Researcher: The target is a cupin domain-containing protein from Acinetobacter, possibly a single domain of it: MTDIHNDKGVVYYFNRETEKSYWQPKPANGYVTVAISPEFTQMKRDFSMGTQTVQVGGRVREHAHPDHEEVLHFISGRGKAIIDGEEYVLEPGVTVFLGTHNAHTFINDGEEDLHWAWFMQPSGLEYFF
The starting binder is an antibody Fv, with heavy chain HC and light chain LC, each numbered straight through from its first residue: VH: DVQLKQSGPGLVQPSQSLSITCTVSGFSLDLGDIHWVRQSPGKGLEWLGVIYVDDEADYNAAFISRLTISKDNSKSQVFFKMNSLQANDTGIYYCGRMTPAAPNDYWGQGTSVTVSS VL: DIQMTQTTSSLSASLGDRVTISCRASQDIFYFLNWYQQKPDGTVKLLIYYKNYLASGVPSRFSGSGSGTDYSLTISNLEQEDIATYFCQQPFKFPFTFGGGTKLEIK

Computed backbone of the complex, before any changes:
């Protein structure tokens, strides 16, 4: 097999309805879709991205990722984050960067699904959110 | 500095209830979750549950039918109540500020509970 | 539930020794592995989090390693104050679960 390298890379097109998705039980009562990961692509930089939904009253429980950095971009719904003991409002358009030791929790205290895109570098935790 | 101080009775008769109050200082219960763990001769260390900042709780399934964790954020107090105690519930009960994958845990001093038969 | 197993229940060693305590999880826990020290007086202290990070104030003679289901705590240059019981614990999934403990004694 010839290793082909070009400036355009390899194009992958994913539809969330047809790709790697899983349900999260309580406390999240939610849903994760992995859109891009090293499993699917011949990527040069190790990362993953996808989306996550947490139902009303659900939460991402408090924890940190010592070996990973994460960016979250909130798409719909409203909620609350607590990051290193500081409270932040979650609403559409909010972007959060989480460094390796930023302990965090996200809580859907709103009236509809809390939905966001996530990006993680390096990959490795996306199937076990 | 974060501290958790526990109170509650040490001797309980079978079928009675256990109540422990965990008083927290050094952080706000609006901004951090509190976990409960016990240590018993028969089962070792067991996680019992967590109370979240918004007063919701999750419980170990083995205890959910008889355990209630609640709190009053304005008093910085977390309340642990377990009903229908039996001899195998004898042990030391701890409240704690425990954050997965983070450098600091803070444990209460423990409440020694003996259930006489 | 994720079962945590420490097959060695007690261990004797001499001052200055290097000791290793093992822990196995019943499934992958993705480095979410803590080590706790319980002194004879009952005081519990976090030593290691996320498999190999030292908790605040823990001496560098303690170290952690492992991946997947198999993890270890190593104590180098053993000191008298290290007399304790050592527990592994997974904070990956509820219910959080603990190993049965390894009691360390100095000869």
């Amino acid at each position: 097999m010839t290793d082909i390298h070009n400036d355009k890379g390899v194009v992958y097109y994913f539809n969330r309805e047809t790709e790697k998705s899983y349900w999260q039980p309580k406390p999240a009562n939610g849903y994760v879709t992995v859109a891009i990961s090293p499993e699917f692509t011949q990527m040069k930089r190790d990362f993953s991205m996808g989306t996550q939904t947490v139902q009303v009253g659900g939460r991402v429980r408090e924890h940190a990722h010592p070996d990973h950095e994460e960016v979250l971009h909130f798409i719909s719904g409203r909620g609350k984050a607590i990051i290193d003991g500081e409270e932040y409002v979650l609403e559409p358009g909010v972007t959060v960067f989480l460094g390796t030791h930023n302990a965090h929790t996200f809580i859907n205290d709103g009236e509809e699904d809390l939905h966001w895109a996530w990006f993680m570098q390096p990959s490795g935790l996306e199937y076990f959110f | 500095d974060v501290q958790l101080k526990q109170s509650g009775p040490g001797l309980v008769q079978p079928s009675q209830s256990l109540s422990i109050t965990c008083t927290v200082s050094g952080f706000s219960l609006d901004l951090g979750d509190i976990h409960w763990v016990r240590q018993s001769p028969g089962k070792g260390l067991e996680w019992l549950g967590v109370i979240y900042v918004d007063d919701e709780a999750d419980y170990n399934a083995a205890f959910i039918s008889r355990l209630t964790i609640s709190k009053d954020n304005s008093k910085s107090q977390v309340f642990f109540k377990m009903n229908s105690l039996q001899a195998n519930d004898t042990g030391i009960y701890y409240c704690g500020r425990m954050t997965p994958a983070a450098p600091n845990d803070y444990w209460g001093q423990g409440t020694s509970v003996t259930v006489s038969s | 539930d994720i079962q945590m197993t420490q097959t060695t229940s007690s261990l004797s060693a001499s001052l200055g020794d290097r000791v290793t305590i093992s822990c196995r999880a019943s499934q992958d826990i993705f480095y979410f592995l803590n080590w706790y020290q319980q002194k004879p007086d009952g005081t519990v202290k976090l030593l290691i989090y996320y498999k190999n990070y030292l908790a605040s104030g823990v001496p560098s003679r303690f170290s952690g390693s492992g991946s997947g289901t198999d993890y270890s705590l190593t104590i180098s240059n053993l000191e008298q104050e290290d007399i304790a019981t050592y527990f592994c614990q997974q904070p990956f999934k509820f219910p959080f679960t603990f190993g049965g403990g390894t009691k360390l004694e100095i000869k």
Every structure and every verdict on binding here is computed; nothing has been measured.

Researcher: Take leucine in place of LC Phe92, in CDR-L3. The phenylalanine's backbone hydrogen-bonds to the target's Arg61, and its ring rests against the target's Phe128. How would binding shift with this edit?

Modeller: It would probably strengthen, so this candidate becomes the reference. Leu92 keeps the backbone hydrogen bond to Arg61 but gives up the contact with Phe128. That bond doesn't depend on the side chain, which may be why the edit is tolerated. The contacts don't explain the gain itself.

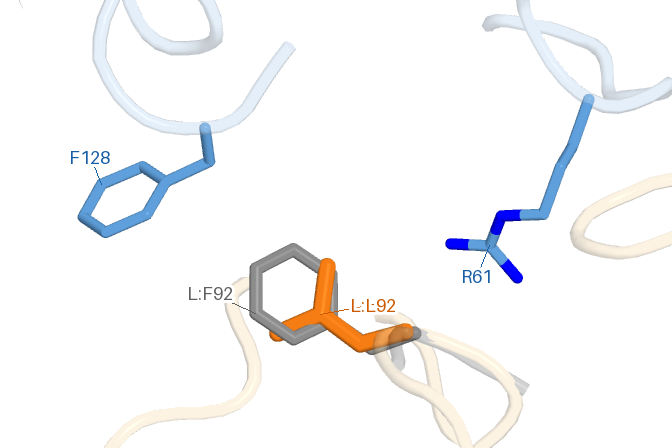
Leucine in place of LC Phe92, near the target's Arg61 and Phe128; the old side chain is gray, the new one orange and the target's residues blue. Each close-up shows one of several predicted models, with close polar atoms joined by dashes; a bond that most other predictions lack is treated as absent in the text.

Researcher: Now isoleucine in place of HC Ala101, in CDR-H3. The alanine sits against the target's Pro66. If I introduce this edit, does binding go down?

Modeller: Yes, it is predicted to drop, and the reference stays as it was. Ile101 touches both Ala64 and Pro66 of the target, and LC Phe32 gains contact with the target's Leu125. However, the neighbouring HC Pro100 loses its backbone-to-backbone hydrogen bond with Ala64. The bulkier side chain probably disturbs a close fit.

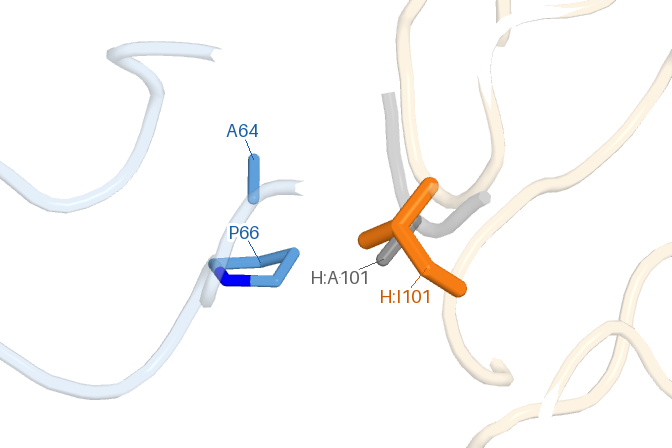
Isoleucine in place of HC Ala101, beside the target's Ala64 and Pro66.

Researcher: Next, tyrosine in place of LC Lys93, in CDR-L3. The lysine only grazes the target's Arg61. Describe the binding consequence.

Modeller: None, by prediction; the two rank about level, and the edit isn't carried forward. Tyr93 makes only slight contact with Arg61 and Phe128. A side chain so lightly engaged before and after probably has little influence.

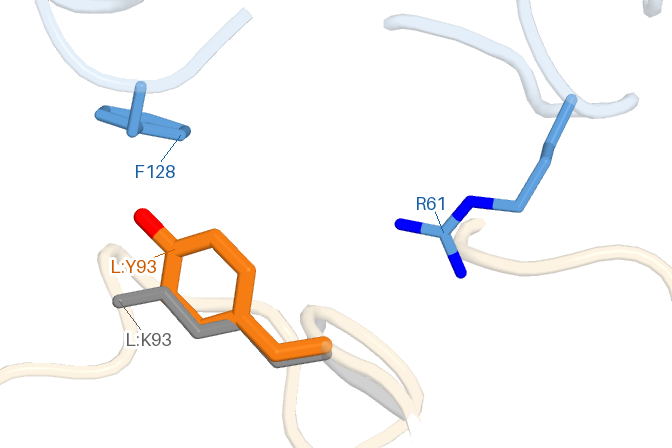
Tyrosine in place of LC Lys93, near the target's Arg61 and Phe128.

Researcher: Consider tryptophan in place of HC Asp58, in CDR-H2. The aspartate forms a salt bridge with the target's Lys26. True or false: this edit would cost the binder some of its binding?

Modeller: True, some binding is predicted to be lost, so the reference is unchanged. Trp58 lies against Lys26 but can't pair with its charge. Elsewhere, HC Tyr52 reaches the target's Pro27 and HC Glu56 forms a salt bridge with the target's Arg59. Those additions apparently don't make up for the missing negative charge at position 58.

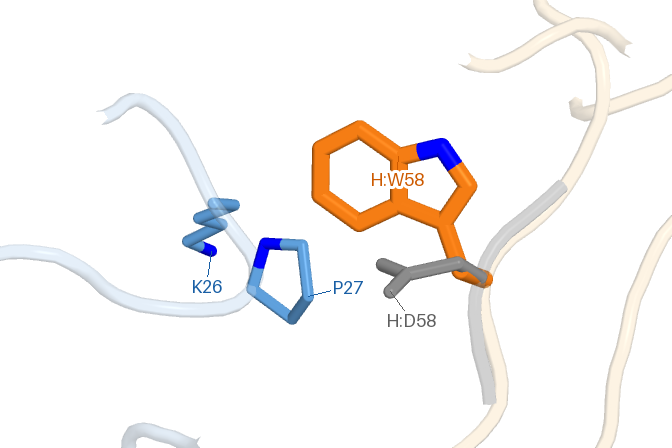
Tryptophan in place of HC Asp58, near the target's Lys26 and Pro27.

Researcher: Two edits together: histidine in place of HC Asp30, in CDR-H1, and lysine in place of HC Tyr52, in CDR-H2. Asp30 just brushes the target's Ile82, while Tyr52 lies against the target's Arg59. Is this candidate going to bind the target worse?

Modeller: Yes, much worse, according to the predictions; neither edit is kept. The model can't place either new residue reliably, so there are no contacts to interpret. Lysine would bring a positive charge towards Arg59, which is also positive, and that may hurt. The pair doesn't show how much each edit contributes.

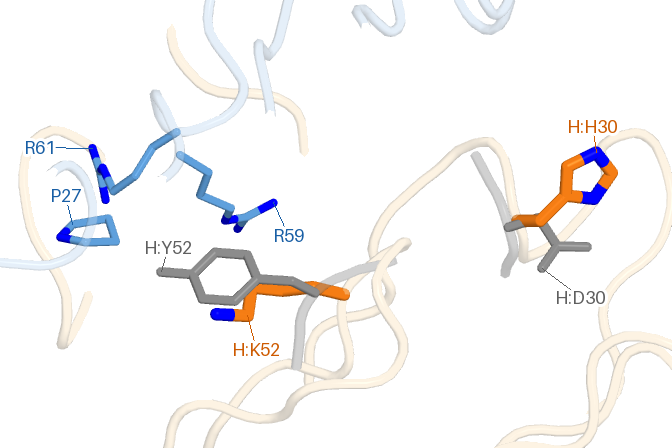
Lysine in place of HC Tyr52 and histidine in place of HC Asp30, with the target's Pro27, Arg59 and Arg61.

Researcher: Another pair: tryptophan in place of HC Tyr52, and leucine in place of LC Phe30, in CDR-L1. Tyr52 covers the target's Arg59; Phe30 sits against the target's Phe128. Does this give better affinity than the reference has?

Modeller: No, poorer predicted affinity, and the reference stands. Trp52 touches Pro27, Arg59 and Arg61 of the target, and Leu30 touches Leu125 and Phe128. LC Pro91 also gains a backbone hydrogen bond to Arg61, while HC Leu31 loses its contact with the target's Gly85. On balance the contacts grow, so they don't explain the decline, and neither edit can be singled out.

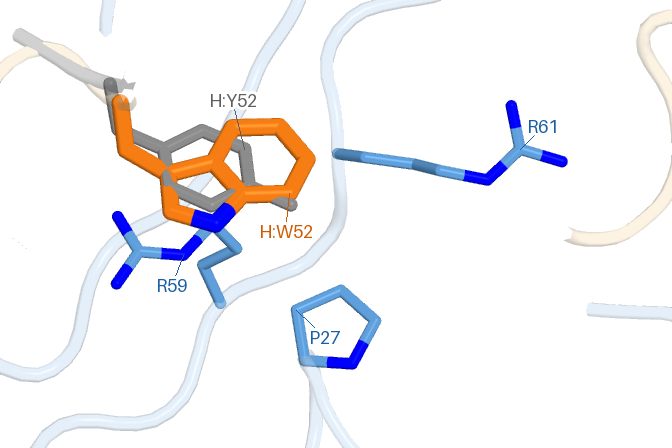
Tryptophan in place of HC Tyr52, near the target's Pro27, Arg59 and Arg61.

Researcher: What about asparagine in place of HC Tyr52, on its own? The tyrosine's contact is again with Arg59. How would binding shift?

Modeller: It would likely weaken, so Tyr52 remains in the reference. Asn52 hydrogen-bonds to Arg59 and still touches it, and HC Asp58 gains a salt bridge with the same arginine. Even so, asparagine is smaller and has no aromatic ring, so it probably covers Arg59 less fully.

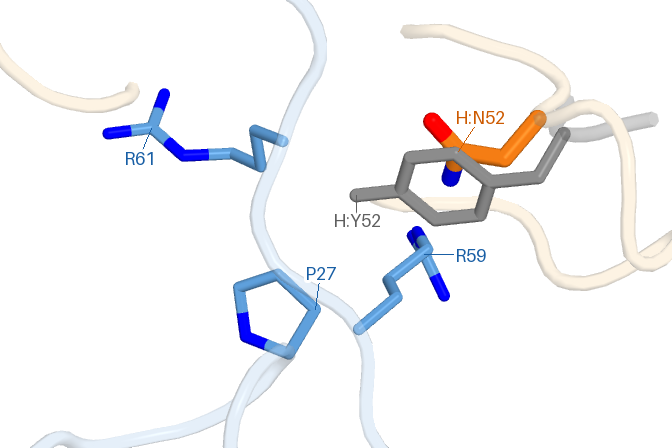
Asparagine in place of HC Tyr52, near the target's Pro27, Arg59 and Arg61.

Researcher: Move to leucine in place of LC Tyr49, a framework residue. The tyrosine hydrogen-bonds to the target's His101. If I introduce this edit, does binding go down?

Modeller: Yes, it is predicted to drop sharply, and the edit is left out. Leu49 holds no lasting contact with the target. Leucine has no polar group with which to replace the hydrogen bond to His101, which is the likely reason.

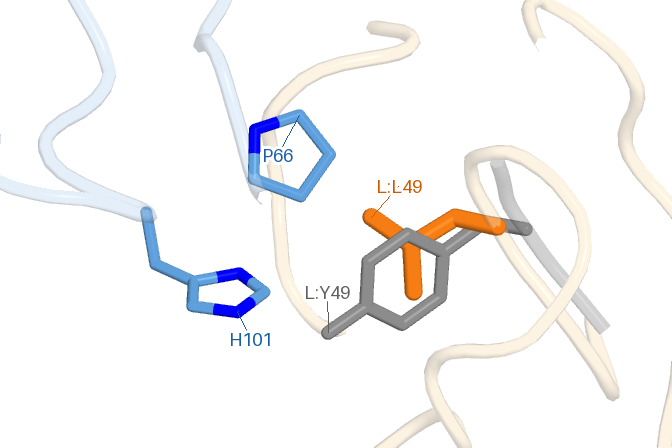
Leucine in place of LC Tyr49, near the target's Pro66 and His101.

Researcher: Two at once: glutamate in place of HC Asp54, in CDR-H2, and alanine in place of LC Tyr53, in CDR-L2. Asp54 forms a salt bridge with Arg59. Tyr53 touches Pro66, Asp67 and His101 of the target and hydrogen-bonds to Asp67. Describe the binding consequence.

Modeller: Decline, and a large one by prediction; the reference is unchanged. Neither new residue has a dependable modelled position. Glutamate keeps the negative charge, whereas alanine removes both the ring and the hydroxyl of Tyr53, so the light-chain edit may matter more. The pair can't prove that.

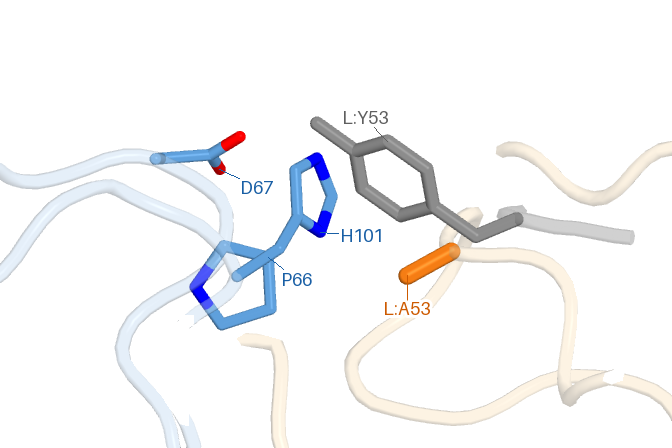
Alanine in place of LC Tyr53, near the target's Pro66, Asp67 and His101.

Researcher: Now valine in place of HC Arg97, in CDR-H3, with isoleucine in place of LC Tyr53. Arg97 forms a salt bridge with the target's Glu62; Tyr53 has the contacts just described. True or false: this candidate would lose some of its binding?

Modeller: True, and the predicted loss is large, so neither edit is adopted. Again, the new residues can't be positioned with confidence. Valine can't pair with Glu62's charge, and isoleucine can't hydrogen-bond to Asp67 through its side chain. Either loss could contribute, and their shares can't be separated.

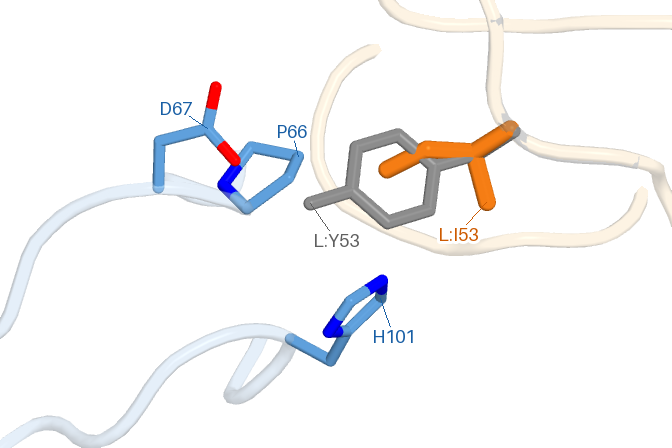
Isoleucine in place of LC Tyr53, laid onto the earlier design's pose, with the target's Pro66, Asp67 and His101.

Researcher: Try tyrosine in place of LC Phe94, in CDR-L3. The phenylalanine rests against Arg61. Is this candidate going to bind worse?

Modeller: No, about equally, by prediction; the reference keeps Phe94. Tyr94 stays against Arg61 and also touches Pro27. The two side chains are both aromatic and similar in size, which probably explains the small effect.

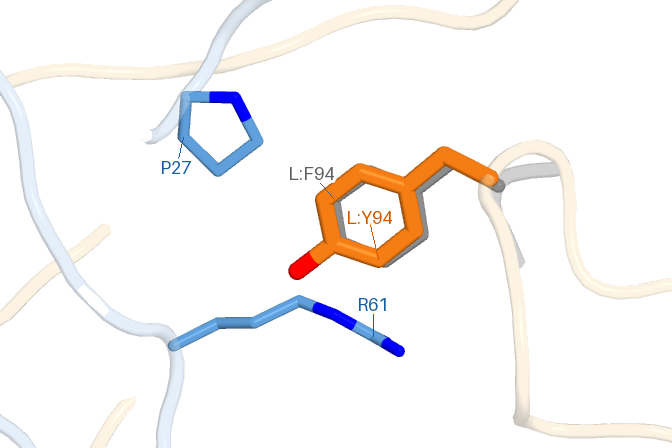
Tyrosine in place of LC Phe94, near the target's Pro27 and Arg61.

Researcher: Next is glutamine in place of HC Pro100, in CDR-H3. The proline shares a backbone-to-backbone hydrogen bond with Ala64. Does this give better affinity than the reference has?

Modeller: No, poorer predicted affinity, so Pro100 stays. Gln100 keeps the backbone bond with Ala64, adds another with Glu62 and touches the target's His63. LC Phe32 also gains contact with Leu125. Nothing in these contacts accounts for the predicted loss.

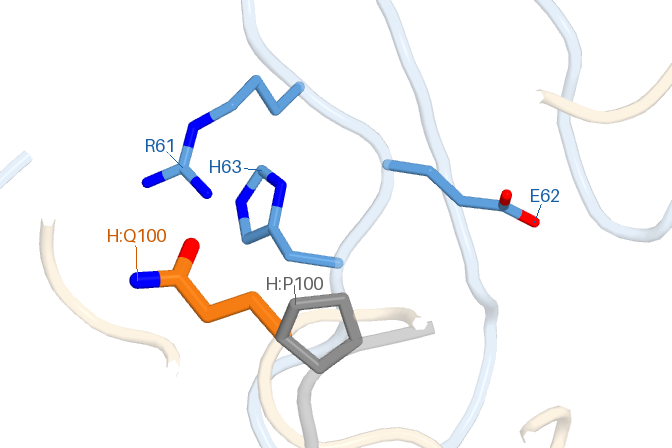
Glutamine in place of HC Pro100, near the target's Arg61, Glu62 and His63.

Researcher: A pair again: tryptophan in place of HC Leu31, in CDR-H1, and phenylalanine in place of LC Tyr49. Leu31 lies against Ile82 and Gly85; Tyr49 hydrogen-bonds to His101. How would binding shift?

Modeller: It would likely weaken, and neither edit is carried forward. Trp31 touches the same two target residues, but Phe49 merely skims Pro66, and the salt bridge from HC Asp58 to Lys26 disappears. Phenylalanine lacks tyrosine's hydroxyl, so the lost bond to His101 probably contributes, though the pair doesn't isolate it.

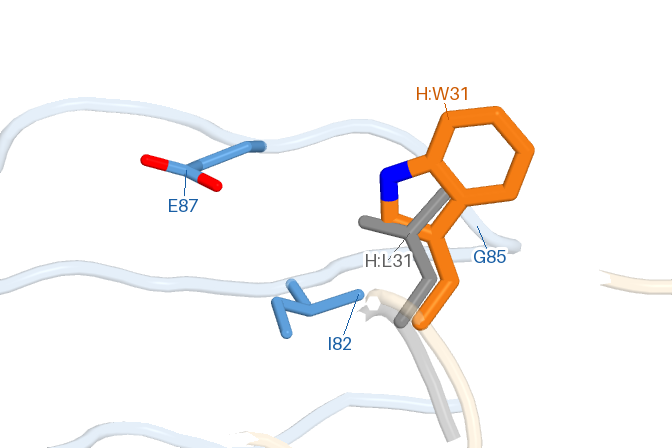
Tryptophan in place of HC Leu31, near the target's Ile82, Gly85 and Glu87.

Researcher: Then leucine in place of HC Tyr52 together with leucine in place of HC Asp58. Tyr52 covers Arg59, and Asp58 is salt-bridged to Lys26. If I introduce both edits, does binding go down?

Modeller: Yes, it is predicted to drop, and the reference holds. Leu52 still touches Arg59, and Leu58 touches Lys26 and Pro27. Leucine carries no charge to pair with Lys26, a likely part of the problem, but the two edits can't be told apart.

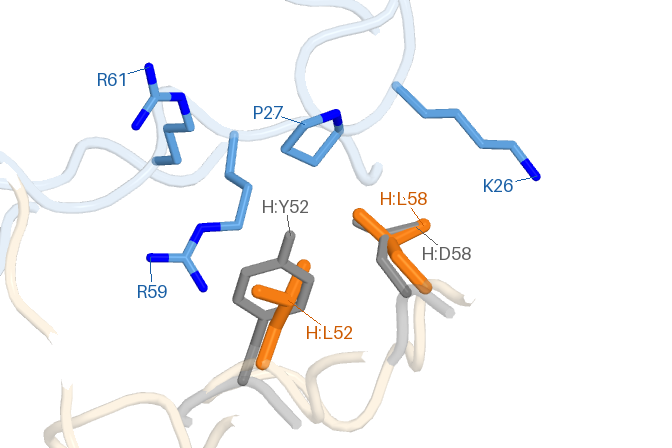
Leucine in place of HC Asp58 and of HC Tyr52, near the target's Lys26, Pro27, Arg59 and Arg61.

Researcher: Consider tyrosine in place of HC Asp54 alone. The aspartate forms the salt bridge with Arg59. Describe the binding consequence.

Modeller: Decline, by prediction, so Asp54 stays. Tyr54 touches Lys80, Ile107 and Asp109 of the target and hydrogen-bonds to Lys80 and Asp109. HC Glu56 takes up a salt bridge with Arg59, while HC Leu31 loses Gly85. The new contacts apparently don't repay the loss of Asp54's own charge pairing.

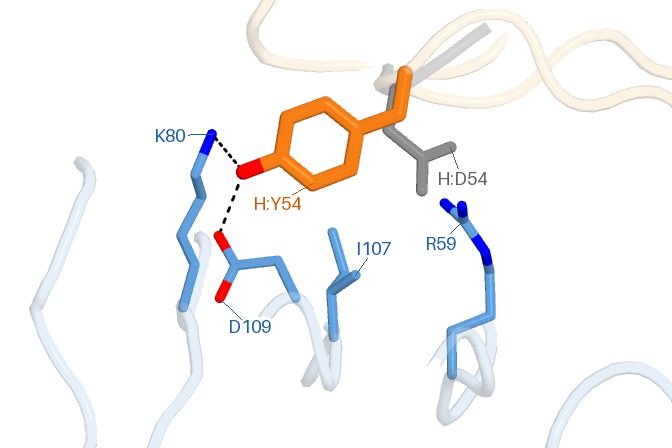
Tyrosine in place of HC Asp54, near the target's Arg59, Lys80, Ile107 and Asp109.

Researcher: Now isoleucine in place of HC Thr99, in CDR-H3, with tryptophan in place of LC Phe32, in CDR-L1. Thr99 sits against Glu62; Phe32 only skims Ala64 and Leu125. True or false: this candidate would lose some of its binding?

Modeller: False; it is predicted to gain binding, and both edits enter the reference. Ile99 touches Glu62, His63 and Ala103, while Trp32 lies against His63. The larger, more hydrophobic side chains probably fill more of the surface around His63. The credit belongs to the pair, since neither edit is tested alone.

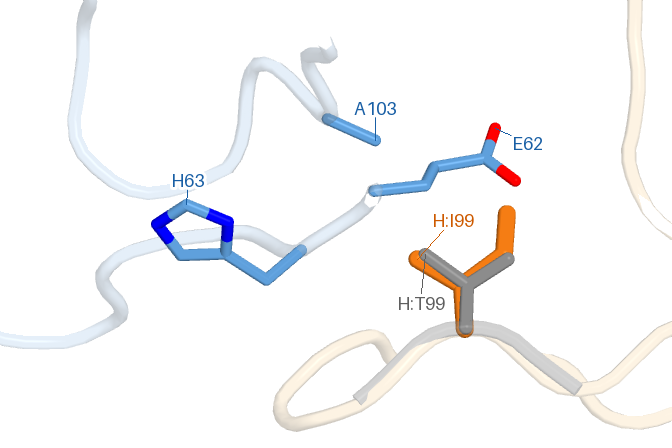
Isoleucine in place of HC Thr99, near the target's Glu62, His63 and Ala103.

Researcher: Which design stands as the overall best?

Modeller: The one carrying LC Leu92, HC Ile99 and LC Trp32. It is predicted to bind better than the start, with moderate confidence in its modelled interface: VH: DVQLKQSGPGLVQPSQSLSITCTVSGFSLDLGDIHWVRQSPGKGLEWLGVIYVDDEADYNAAFISRLTISKDNSKSQVFFKMNSLQANDTGIYYCGRMIPAAPNDYWGQGTSVTVSS VL: DIQMTQTTSSLSASLGDRVTISCRASQDIFYWLNWYQQKPDGTVKLLIYYKNYLASGVPSRFSGSGSGTDYSLTISNLEQEDIATYFCQQPLKFPFTFGGGTKLEIK

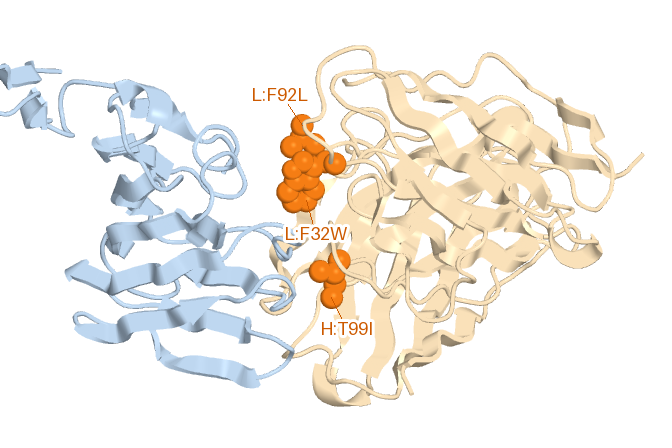
The whole final complex, target pale blue and binder pale orange, with the side chains that differ from the start, LC Leu92, HC Ile99 and LC Trp32, as orange spheres.

Researcher: So what does this target want from a binder?

Modeller: The predictions favor negative charge in CDR-H2: HC Asp58 for Lys26 and HC Asp54 for Arg59. Replacing either with a large aromatic weakens predicted binding, even when new contacts form. Between them in the interface, HC Tyr52 is best left alone: asparagine does worse by itself, and lysine, tryptophan and leucine do worse in company.

On the light chain, the predictions favor tyrosine at 49, where a polar aromatic meets His101. Tyrosine at 53, by Pro66 and Asp67, also looks important, though it is only ever changed alongside another residue. The same doubt applies to the positive charge of HC Arg97 opposite Glu62.

In CDR-H3, keep HC Pro100 and the small HC Ala101, and consider a hydrophobic residue at 99 paired with a broad aromatic at LC 32, around His63. LC 92 suits leucine, while LC 93 and 94 tolerate the changes tried. Above all, the predictions argue against trading a matched charge or a tyrosine hydrogen bond for bulk alone, and they show that a candidate can gain contacts and still be predicted to bind less well.